The target is a ParB/Sulfiredoxin domain-containing protein from Fluviispira, possibly a single domain of the full protein, and the binder is a 119-residue nanobody (VHH).

Target sequence: MNISLELIEIEEIIPHEDTDSLAIDILLSKIKSDGYWSNPIAIDKNTRIIMDGHHRVEVARKMGIRRIPCYLLSYEDNYISVVNWKTNDIFEVKKILETAITGNKLPVKTTRHIITIPLYYVKIDLNILSK

Starting nanobody: QVQLVESGGGLVQAGGSLRLSCAASGISLYDSRVGWYRQAPGKERELVAGIRLRPLLIYYADSVKGRFTISRDNAKNTVYLQMNSLKPEDTAVYYCAARGLEPGAPTYWGQGTQVTVSS

In silico complex, binder last:
């Protein structure tokens, strides 16, 4: 299994869901207190669409972080599936792609990306990410 | 003032081709999300194809995949929709829409161009 971890410019990363402002504030306080980034986000390598990490991206934007540690995955891989958060019914990836084009984000907690491979934590100094 | 002007619509036989153009002024399509939408009588407007350059993202609805191709000419600030193997079901008013990349950017719409596919 070959998982790529890279630092990705925040401007290249495409959200598809709204975020919860209280959750952002809590996460911002934690990352500031830590002084390092520990939990890389998951994005689709072909489109840069967020699979997991919408709130972490918004926190990074508020902190002036320029690059985010990302696992580069693919919707074409069999270890990725997407379900509706509430019903667990299959959620069509094409609907996610539509939001990236229209800019009309889905409500918070609409999609859940199930990633069945382990994604490891890191420890990257925030100063490195702000360059 | 932002303007989007669609052209290239018309009447065509099934199996034929048309190329739609969306020329923009007042907004850079290079720095925008650009979509082609269509609306048939009695139906909701639907996104059929879209393009975003930074990063590159190209979208096609399943009903048009393999038949339609979106492209752009940055020097002319123009986005195209090449429509091949047209079917009567493709009959609709086609609209170009553009939305800037910044948070909260408004969506601008063209006036639309009619495409009619006869059997």
């Amino acid at each position: 299994m070959n998982i790529s971890l890279e630092l990705i410019e925040i401007e290249e990363i495409i959200p598809h869901e709204d975020t919860d402002s209280l959750a952002i504030d809590i996460l911002l306080s934690k990352i500031k207190s830590d002084g390092y980034w520990s939990n890389p986000i998951a994005i689709d390598k072909n489109t840069r669409i967020i699979m997991d990490g919408h709130h972490r991206v918004e926190v990074a934007r508020k902190m002036g972080i320029r690059r985010i540690p990302c696992y580069l995955l693919s919707y074409e891989d069999n270890y990725i599936s997407v379900v509706n958060w509430k019903t667990n019914d299959i959620f069509e990836v094409k609907k996610i792609l539509e939001t990236a084009i229209t800019g009309n984000k889905l409500p918070v907690k609409t999609t859940r990306h199930i990633i069945t491979i382990p994604l490891y934590y890191v420890k990257i100094d925030l100063n490195i990410l702000s360059k | 003032q932002v303007q989007l002007v669609e052209s290239g619509g018309g009447l065509v036989q099934a199996g034929g081709s048309l190329r739609l153009s969306c020329a923009a002024s007042g907004i850079s399509l290079y720095d925008s999300r650009v979509g082609w939408y269509r609306q048939a009588p009695g139906k909701e407007r639907e996104l059929v194809a879209g393009i975003r350059l930074r990063p590159l993202l190209i979208y096609y609805a399943d009903s048009v995949k393999g038949r339609f191709t979106i492209s752009r000419d940055n020097a002319k600030n123009t986005v195209y929709l090449q429509m091949n193997s047209l079917k009567p079901e493709d009959t609709a008013v086609y609209y170009c829409a553009a939305r800037g990349l910044e948070p909260g950017a408004p969506t601008y719409w063209g006036q639309g161009t009619q495409v009619t596919v006869s059997s």

Numbering is sequential along each chain and follows no antibody scheme. The site on the target comprises the helical residues Glu11, Glu12, Arg61, Lys94, Leu97, Glu98, Ala100, Ile101 and Thr102, and the loop residues Ile14, Asn46 to Ile49, and Gly103. All structures here are models, and each effect on binding comes from computation rather than measurement. Every variant is built on the incumbent, the best design so far, and compared with it.

## Variant 1: L57R

Leu57, in the binder's CDR2, packs against target Thr47, Ala100 and Ile101. With L57R, predicted affinity decreases sharply. The complex can no longer be modelled with confidence, probably because a charged side chain is costly to bury against this largely nonpolar surface.

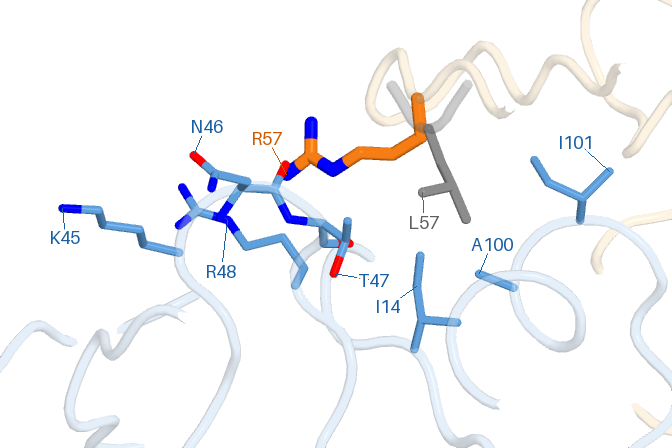
L57R near target Thr47, Ala100 and Ile101, with the old side chain in gray, the new one in orange and target residues in blue. These views use one predicted model apiece and draw its polar contacts as dashes; the text goes by what most predictions agree on, which may be fewer bonds.

## Variant 2: D31R/R52I/R99K

Asp31 in CDR1 has no steady partner, Arg52 in CDR2 rests on target Ile14, and Arg99 in CDR3 lies against target Gly103, hydrogen bonding to Asn104 and the backbone of Thr102 and Gly103. D31R/R52I/R99K is expected to enhance affinity and becomes the incumbent.

Ile52 now meets target Ile101, Lys99 keeps only the packing against Gly103, and Arg31 makes no steady contact in this model. Binder Leu57 also trades target Ala100 for Ile49. Added nonpolar contact at Ile101 may outweigh the lost hydrogen bonds, but no single replacement can be credited.

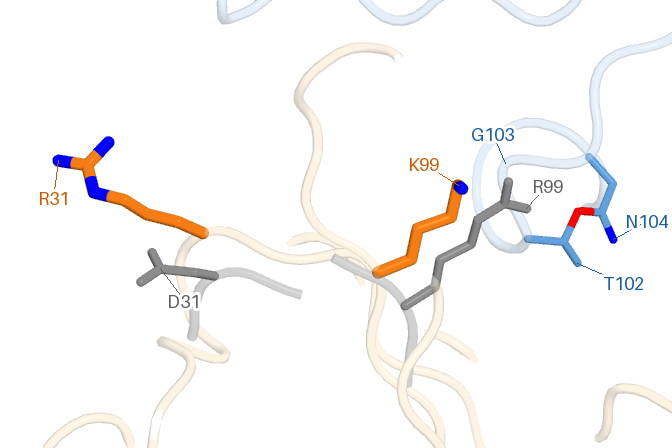
R99K and D31R, shown with target Thr102, Gly103 and Asn104.

## Variant 3: I51K

Ile51 in CDR2 only grazes target Ile101. I51K leaves predicted affinity essentially unchanged and is not retained. The lysine is equally peripheral, although framework Tyr37 gains contact with target Thr102. The side chain at this position probably contributes little directly to the interface.

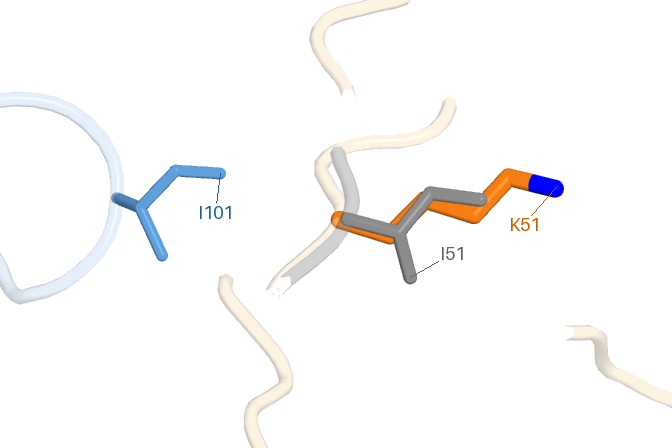
I51K, shown with target Ile101.

## Variant 4: L101V

The binder's Leu101, in CDR3, makes marginal contact with target Ile14. L101V is far inferior by the score and yields no reliable pose. So slight a contact does not explain the loss; valine, which branches next to the backbone, may alter the conformation of the loop.

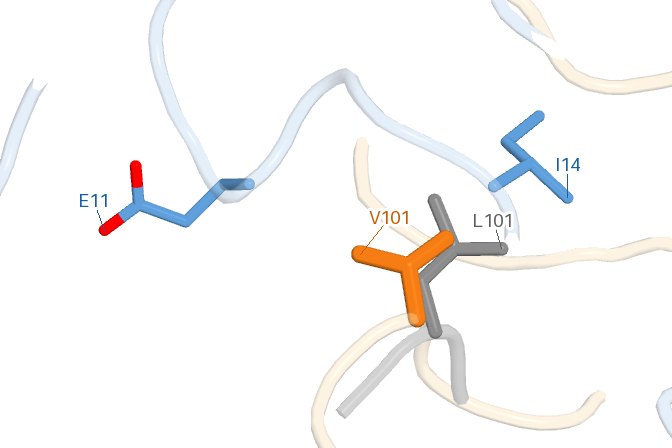
L101V, shown with target Glu11 and Ile14.

## Variant 5: L57I/Y59K/K99M

In the incumbent, Leu57 contacts target Thr47, Ile49 and Ile101, Tyr59 in CDR2 lies across target Lys94, Leu97, Glu98 and Ile101, and Lys99 meets target Gly103. L57I/Y59K/K99M is predicted to diminish binding greatly, and the nanobody's placement becomes uncertain. Exchanging an aromatic ring for a positive charge near target Lys94 is a plausible cause, though the three effects cannot be separated.

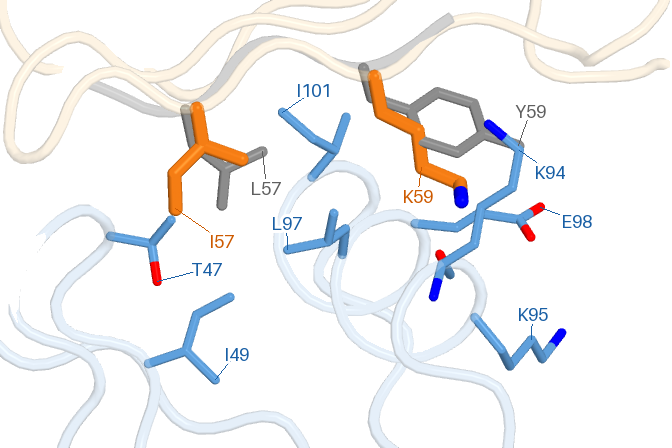
Y59K and L57I laid onto the earlier design's pose, with target residues including Thr47, Ile49, Lys94, Glu98 and Ile101.

## Variant 6: L56G/L57P/L101F

Leu56 in CDR2 brushes target Asn46 and Thr47, its neighbour Leu57 sits against Thr47, Ile49 and Ile101, and binder Leu101 just reaches target Ile14. Predicted affinity decreases steeply for L56G/L57P/L101F, and no dependable complex emerges. A flexible glycine beside a constrained proline could reshape CDR2, but the CDR3 replacement may also contribute.

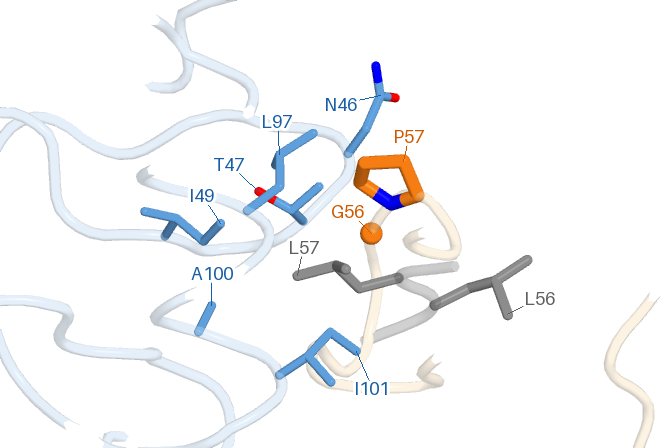
L57P and L56G laid onto the earlier design's pose, with target residues including Asn46, Thr47, Ile49 and Ile101.

## Variant 7: P55L

Pro55 in CDR2 is nestled among target Glu12, Ile14, Thr47 and Arg48. P55L is expected to reduce affinity severely. Its contacts cannot be assigned with confidence. Proline probably both fixes the turn and fits compactly between two target segments, which the larger, more mobile leucine would do poorly.

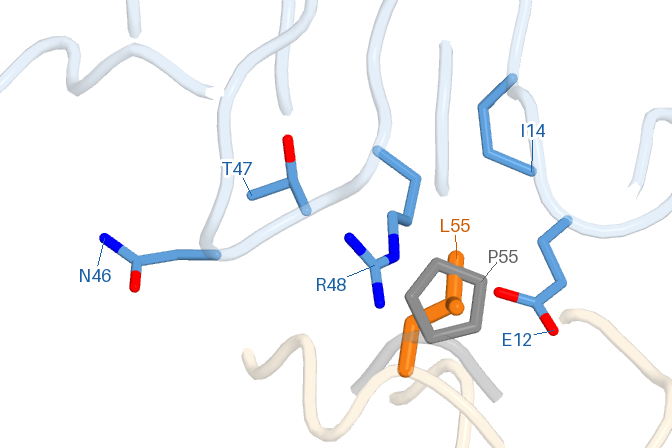
P55L, shown with target Glu12, Ile14, Asn46, Thr47 and Arg48.

## Variant 8: L101I

L101I exchanges the CDR3 leucine that skims target Ile14 for its isomer. The variant is inferior by the score, so the incumbent stands. The isoleucine lightly touches target Glu11 instead. Like valine, it branches at the beta carbon, which suggests that shape matters here; keeping leucine's volume may explain the milder penalty.

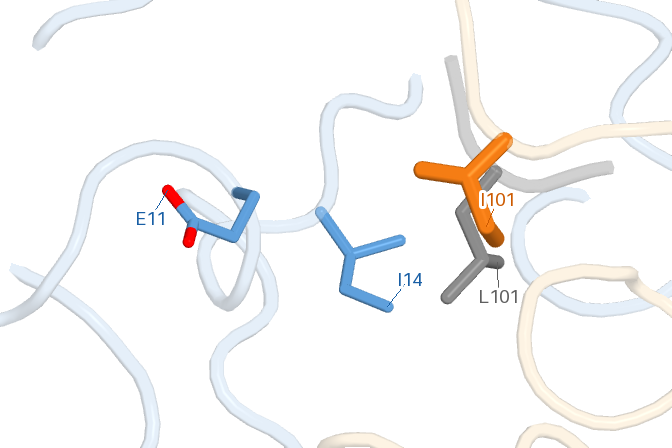
L101I, shown with target Glu11 and Ile14.

## Variant 9: L53I

Leu53 in CDR2 has no persistent contact with the target. L53I is predicted to boost binding and is carried forward. Ile53 likewise lacks a partner, but framework Lys65 no longer lies close to target Lys94. Relief of this like-charge repulsion, perhaps through a small shift in pose, could account for the gain.

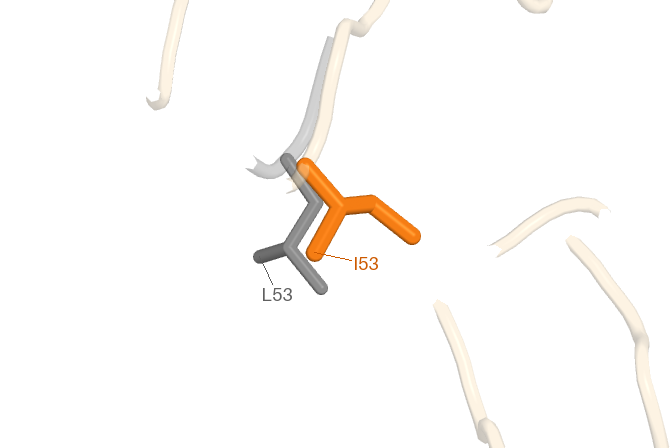
L53I, with no target residue close enough to be drawn.

## Variant 10: R33K

Arg33 in CDR1 hydrogen bonds to the backbone of target Ala100 and packs against Ile101 and Gly103. R33K causes a large decrease in predicted affinity and leaves the pose unresolved. Since the charge is conserved, the position probably depends on arginine's reach and its planar, hydrogen-bonding guanidinium group.

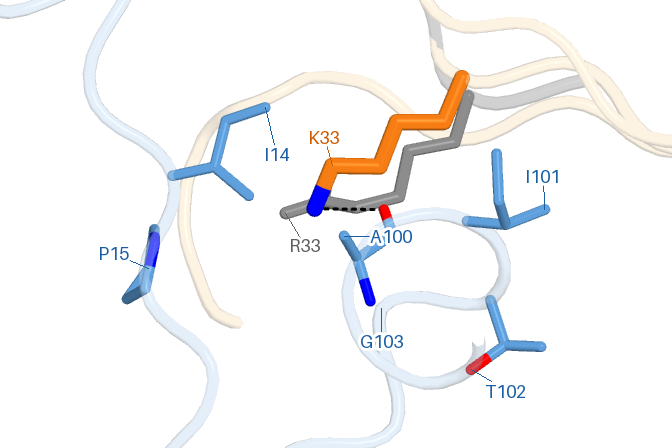
R33K, shown with target residues including Ala100, Ile101, Thr102 and Gly103.

## Variant 11: L29F

Leu29 in CDR1 does not steadily engage the target. With L29F, predicted affinity increases, and this variant becomes the incumbent. Phe29 makes no steady contact either, so the interface does not explain the result. The ring might support CDR1 through packing within the nanobody.

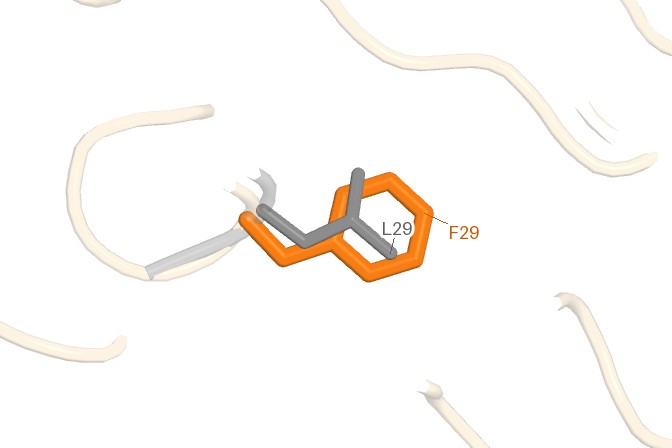
L29F, with no target residue near enough to appear.

## Variant 12: Y59S

Binder Tyr59 spans target Lys94, Leu97, Glu98 and Ile101 along one face of a helix. Y59S is far inferior by the score, and no binding orientation is confidently found. Serine keeps a hydroxyl but cannot cover the same surface, which points to the ring as the important feature and agrees with the variant containing Y59K.

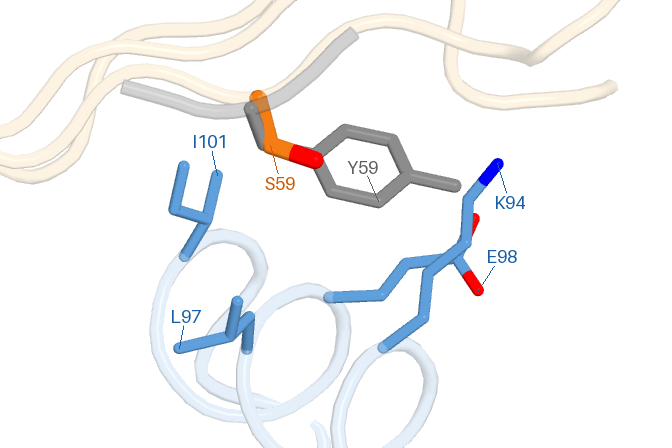
Y59S, shown with target Lys94, Leu97, Glu98 and Ile101.

## Variant 13: G50L/L56Q/L57V

Within CDR2, Gly50 lies at the edge of contact with target Ile101, Leu56 grazes Asn46 and Thr47, and Leu57 rests on Thr47, Ile49 and Ile101. G50L/L56Q/L57V is expected to reduce affinity greatly. The model gives no trustworthy interface. Leucine at position 50 might crowd target Ile101 and valine at 57 might leave a gap, but neither effect is isolated from the other or from L56Q.

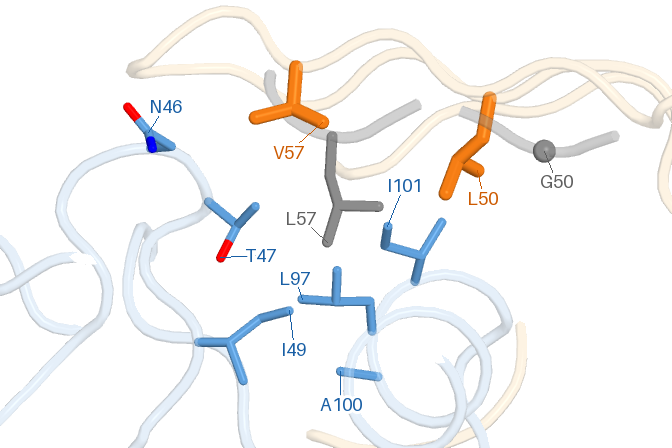
L57V and G50L, shown with target residues including Thr47, Ile49 and Ile101.

## Variant 14: I51F

I51F places an aromatic ring where binder Ile51 marginally contacts target Ile101. Predicted affinity decreases sharply. Phe51 remains peripheral, while framework Tyr37 and Leu47 gain contacts with target Thr102 and Glu98, respectively. Binder Arg31 loses a contact with target Glu11 that is present in the incumbent. Because flexible lysine is tolerated here, the rigid, bulky ring may disturb the nanobody's own packing and shift its binding face.

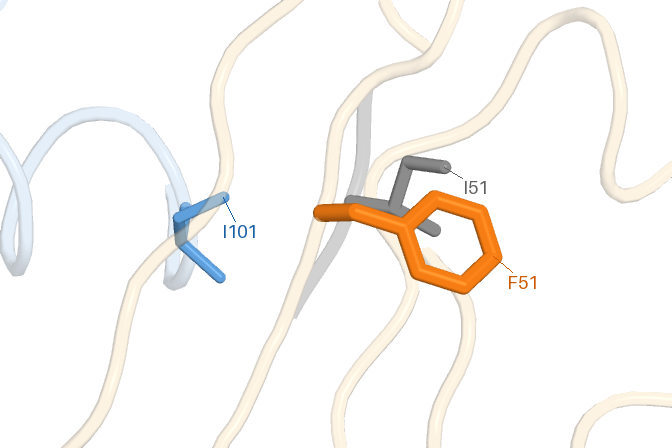
I51F, shown with target Ile101.

## Variant 15: L57W

L57W enlarges the binder side chain that contacts target Thr47, Ile49 and Ile101. It is predicted to diminish binding and is not adopted.

Trp57 keeps those partners, adds target Leu97 and Ala100, and hydrogen bonds to the Thr47 backbone. Binder Tyr37 also reaches target Thr102, and Tyr59 hydrogen bonds to target Glu98. However, binder Arg31 loses target Glu11, and Pro55 loses Glu12 and Ile14. The indole may lever the nanobody away from that edge of the site, at a cost exceeding its local gains.

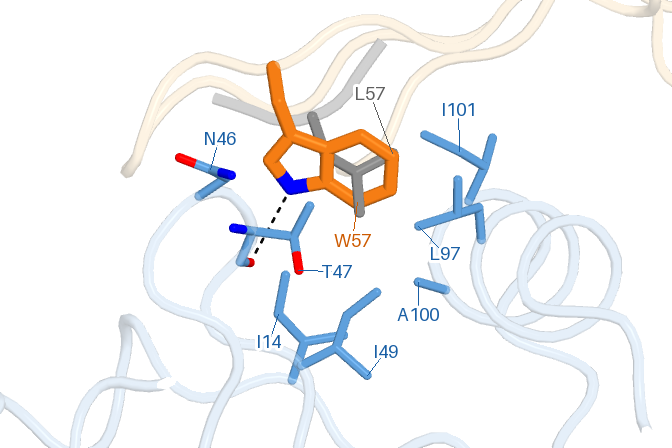
L57W, shown with target residues including Ile14, Thr47, Ile49, Leu97, Ala100 and Ile101.

## The resulting design and the target's preferences

The best design is variant 11, which carries L29F/D31R/R52I/L53I/R99K. It is far superior to the starting nanobody by the score, and its interface is predicted with moderate confidence.

Final nanobody: QVQLVESGGGLVQAGGSLRLSCAASGISFYRSRVGWYRQAPGKERELVAGIIIRPLLIYYADSVKGRFTISRDNAKNTVYLQMNSLKPEDTAVYYCAAKGLEPGAPTYWGQGTQVTVSS

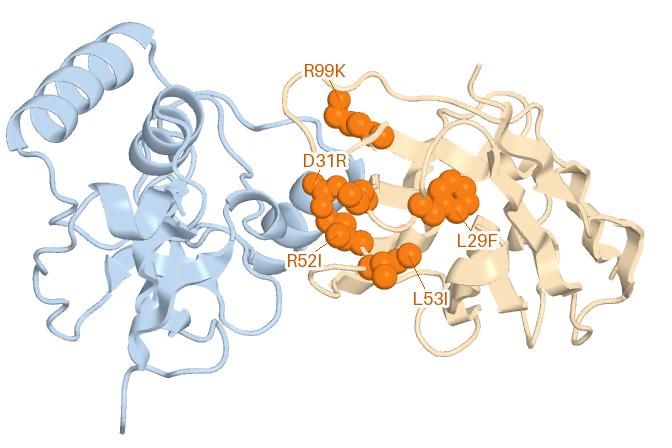
The whole final complex, with the target in pale blue, the binder in pale orange and side chains that differ from the start as orange spheres.

The predictions favor a binder that surrounds target Ile101, here with Arg33, Leu47, Ile52, Leu57 and Tyr59. Single replacements support arginine at 33 to reach the backbone of target Ala100, proline at 55 between the Ile14 and Thr47 segments, a medium-sized nonpolar leucine at 57, and a broad tyrosine ring at 59 along the helix. Arg31, Ile52 and Lys99 are supported only as a group.

At the rim, the modelled charges are complementary: binder Arg31 lies against target Glu11, while binder Arg54 and Asp62 form salt bridges with Glu12 and Lys94, respectively. The backbone of binder Tyr60 also hydrogen bonds to Lys94, and binder Pro103 meets target Arg61, although none of these contacts is tested individually.

Positions with little direct contact matter as well, with the predictions favoring phenylalanine at 29, isoleucine at 53 and leucine at 101. They disfavor lysine at 33, phenylalanine at 51, leucine at 55, positive charge or excess bulk at 57, loss of the ring at 59, and beta-branching at 101. Added contacts in one region are not expected to help when they come at the expense of the edge formed by target Glu11, Glu12 and Ile14.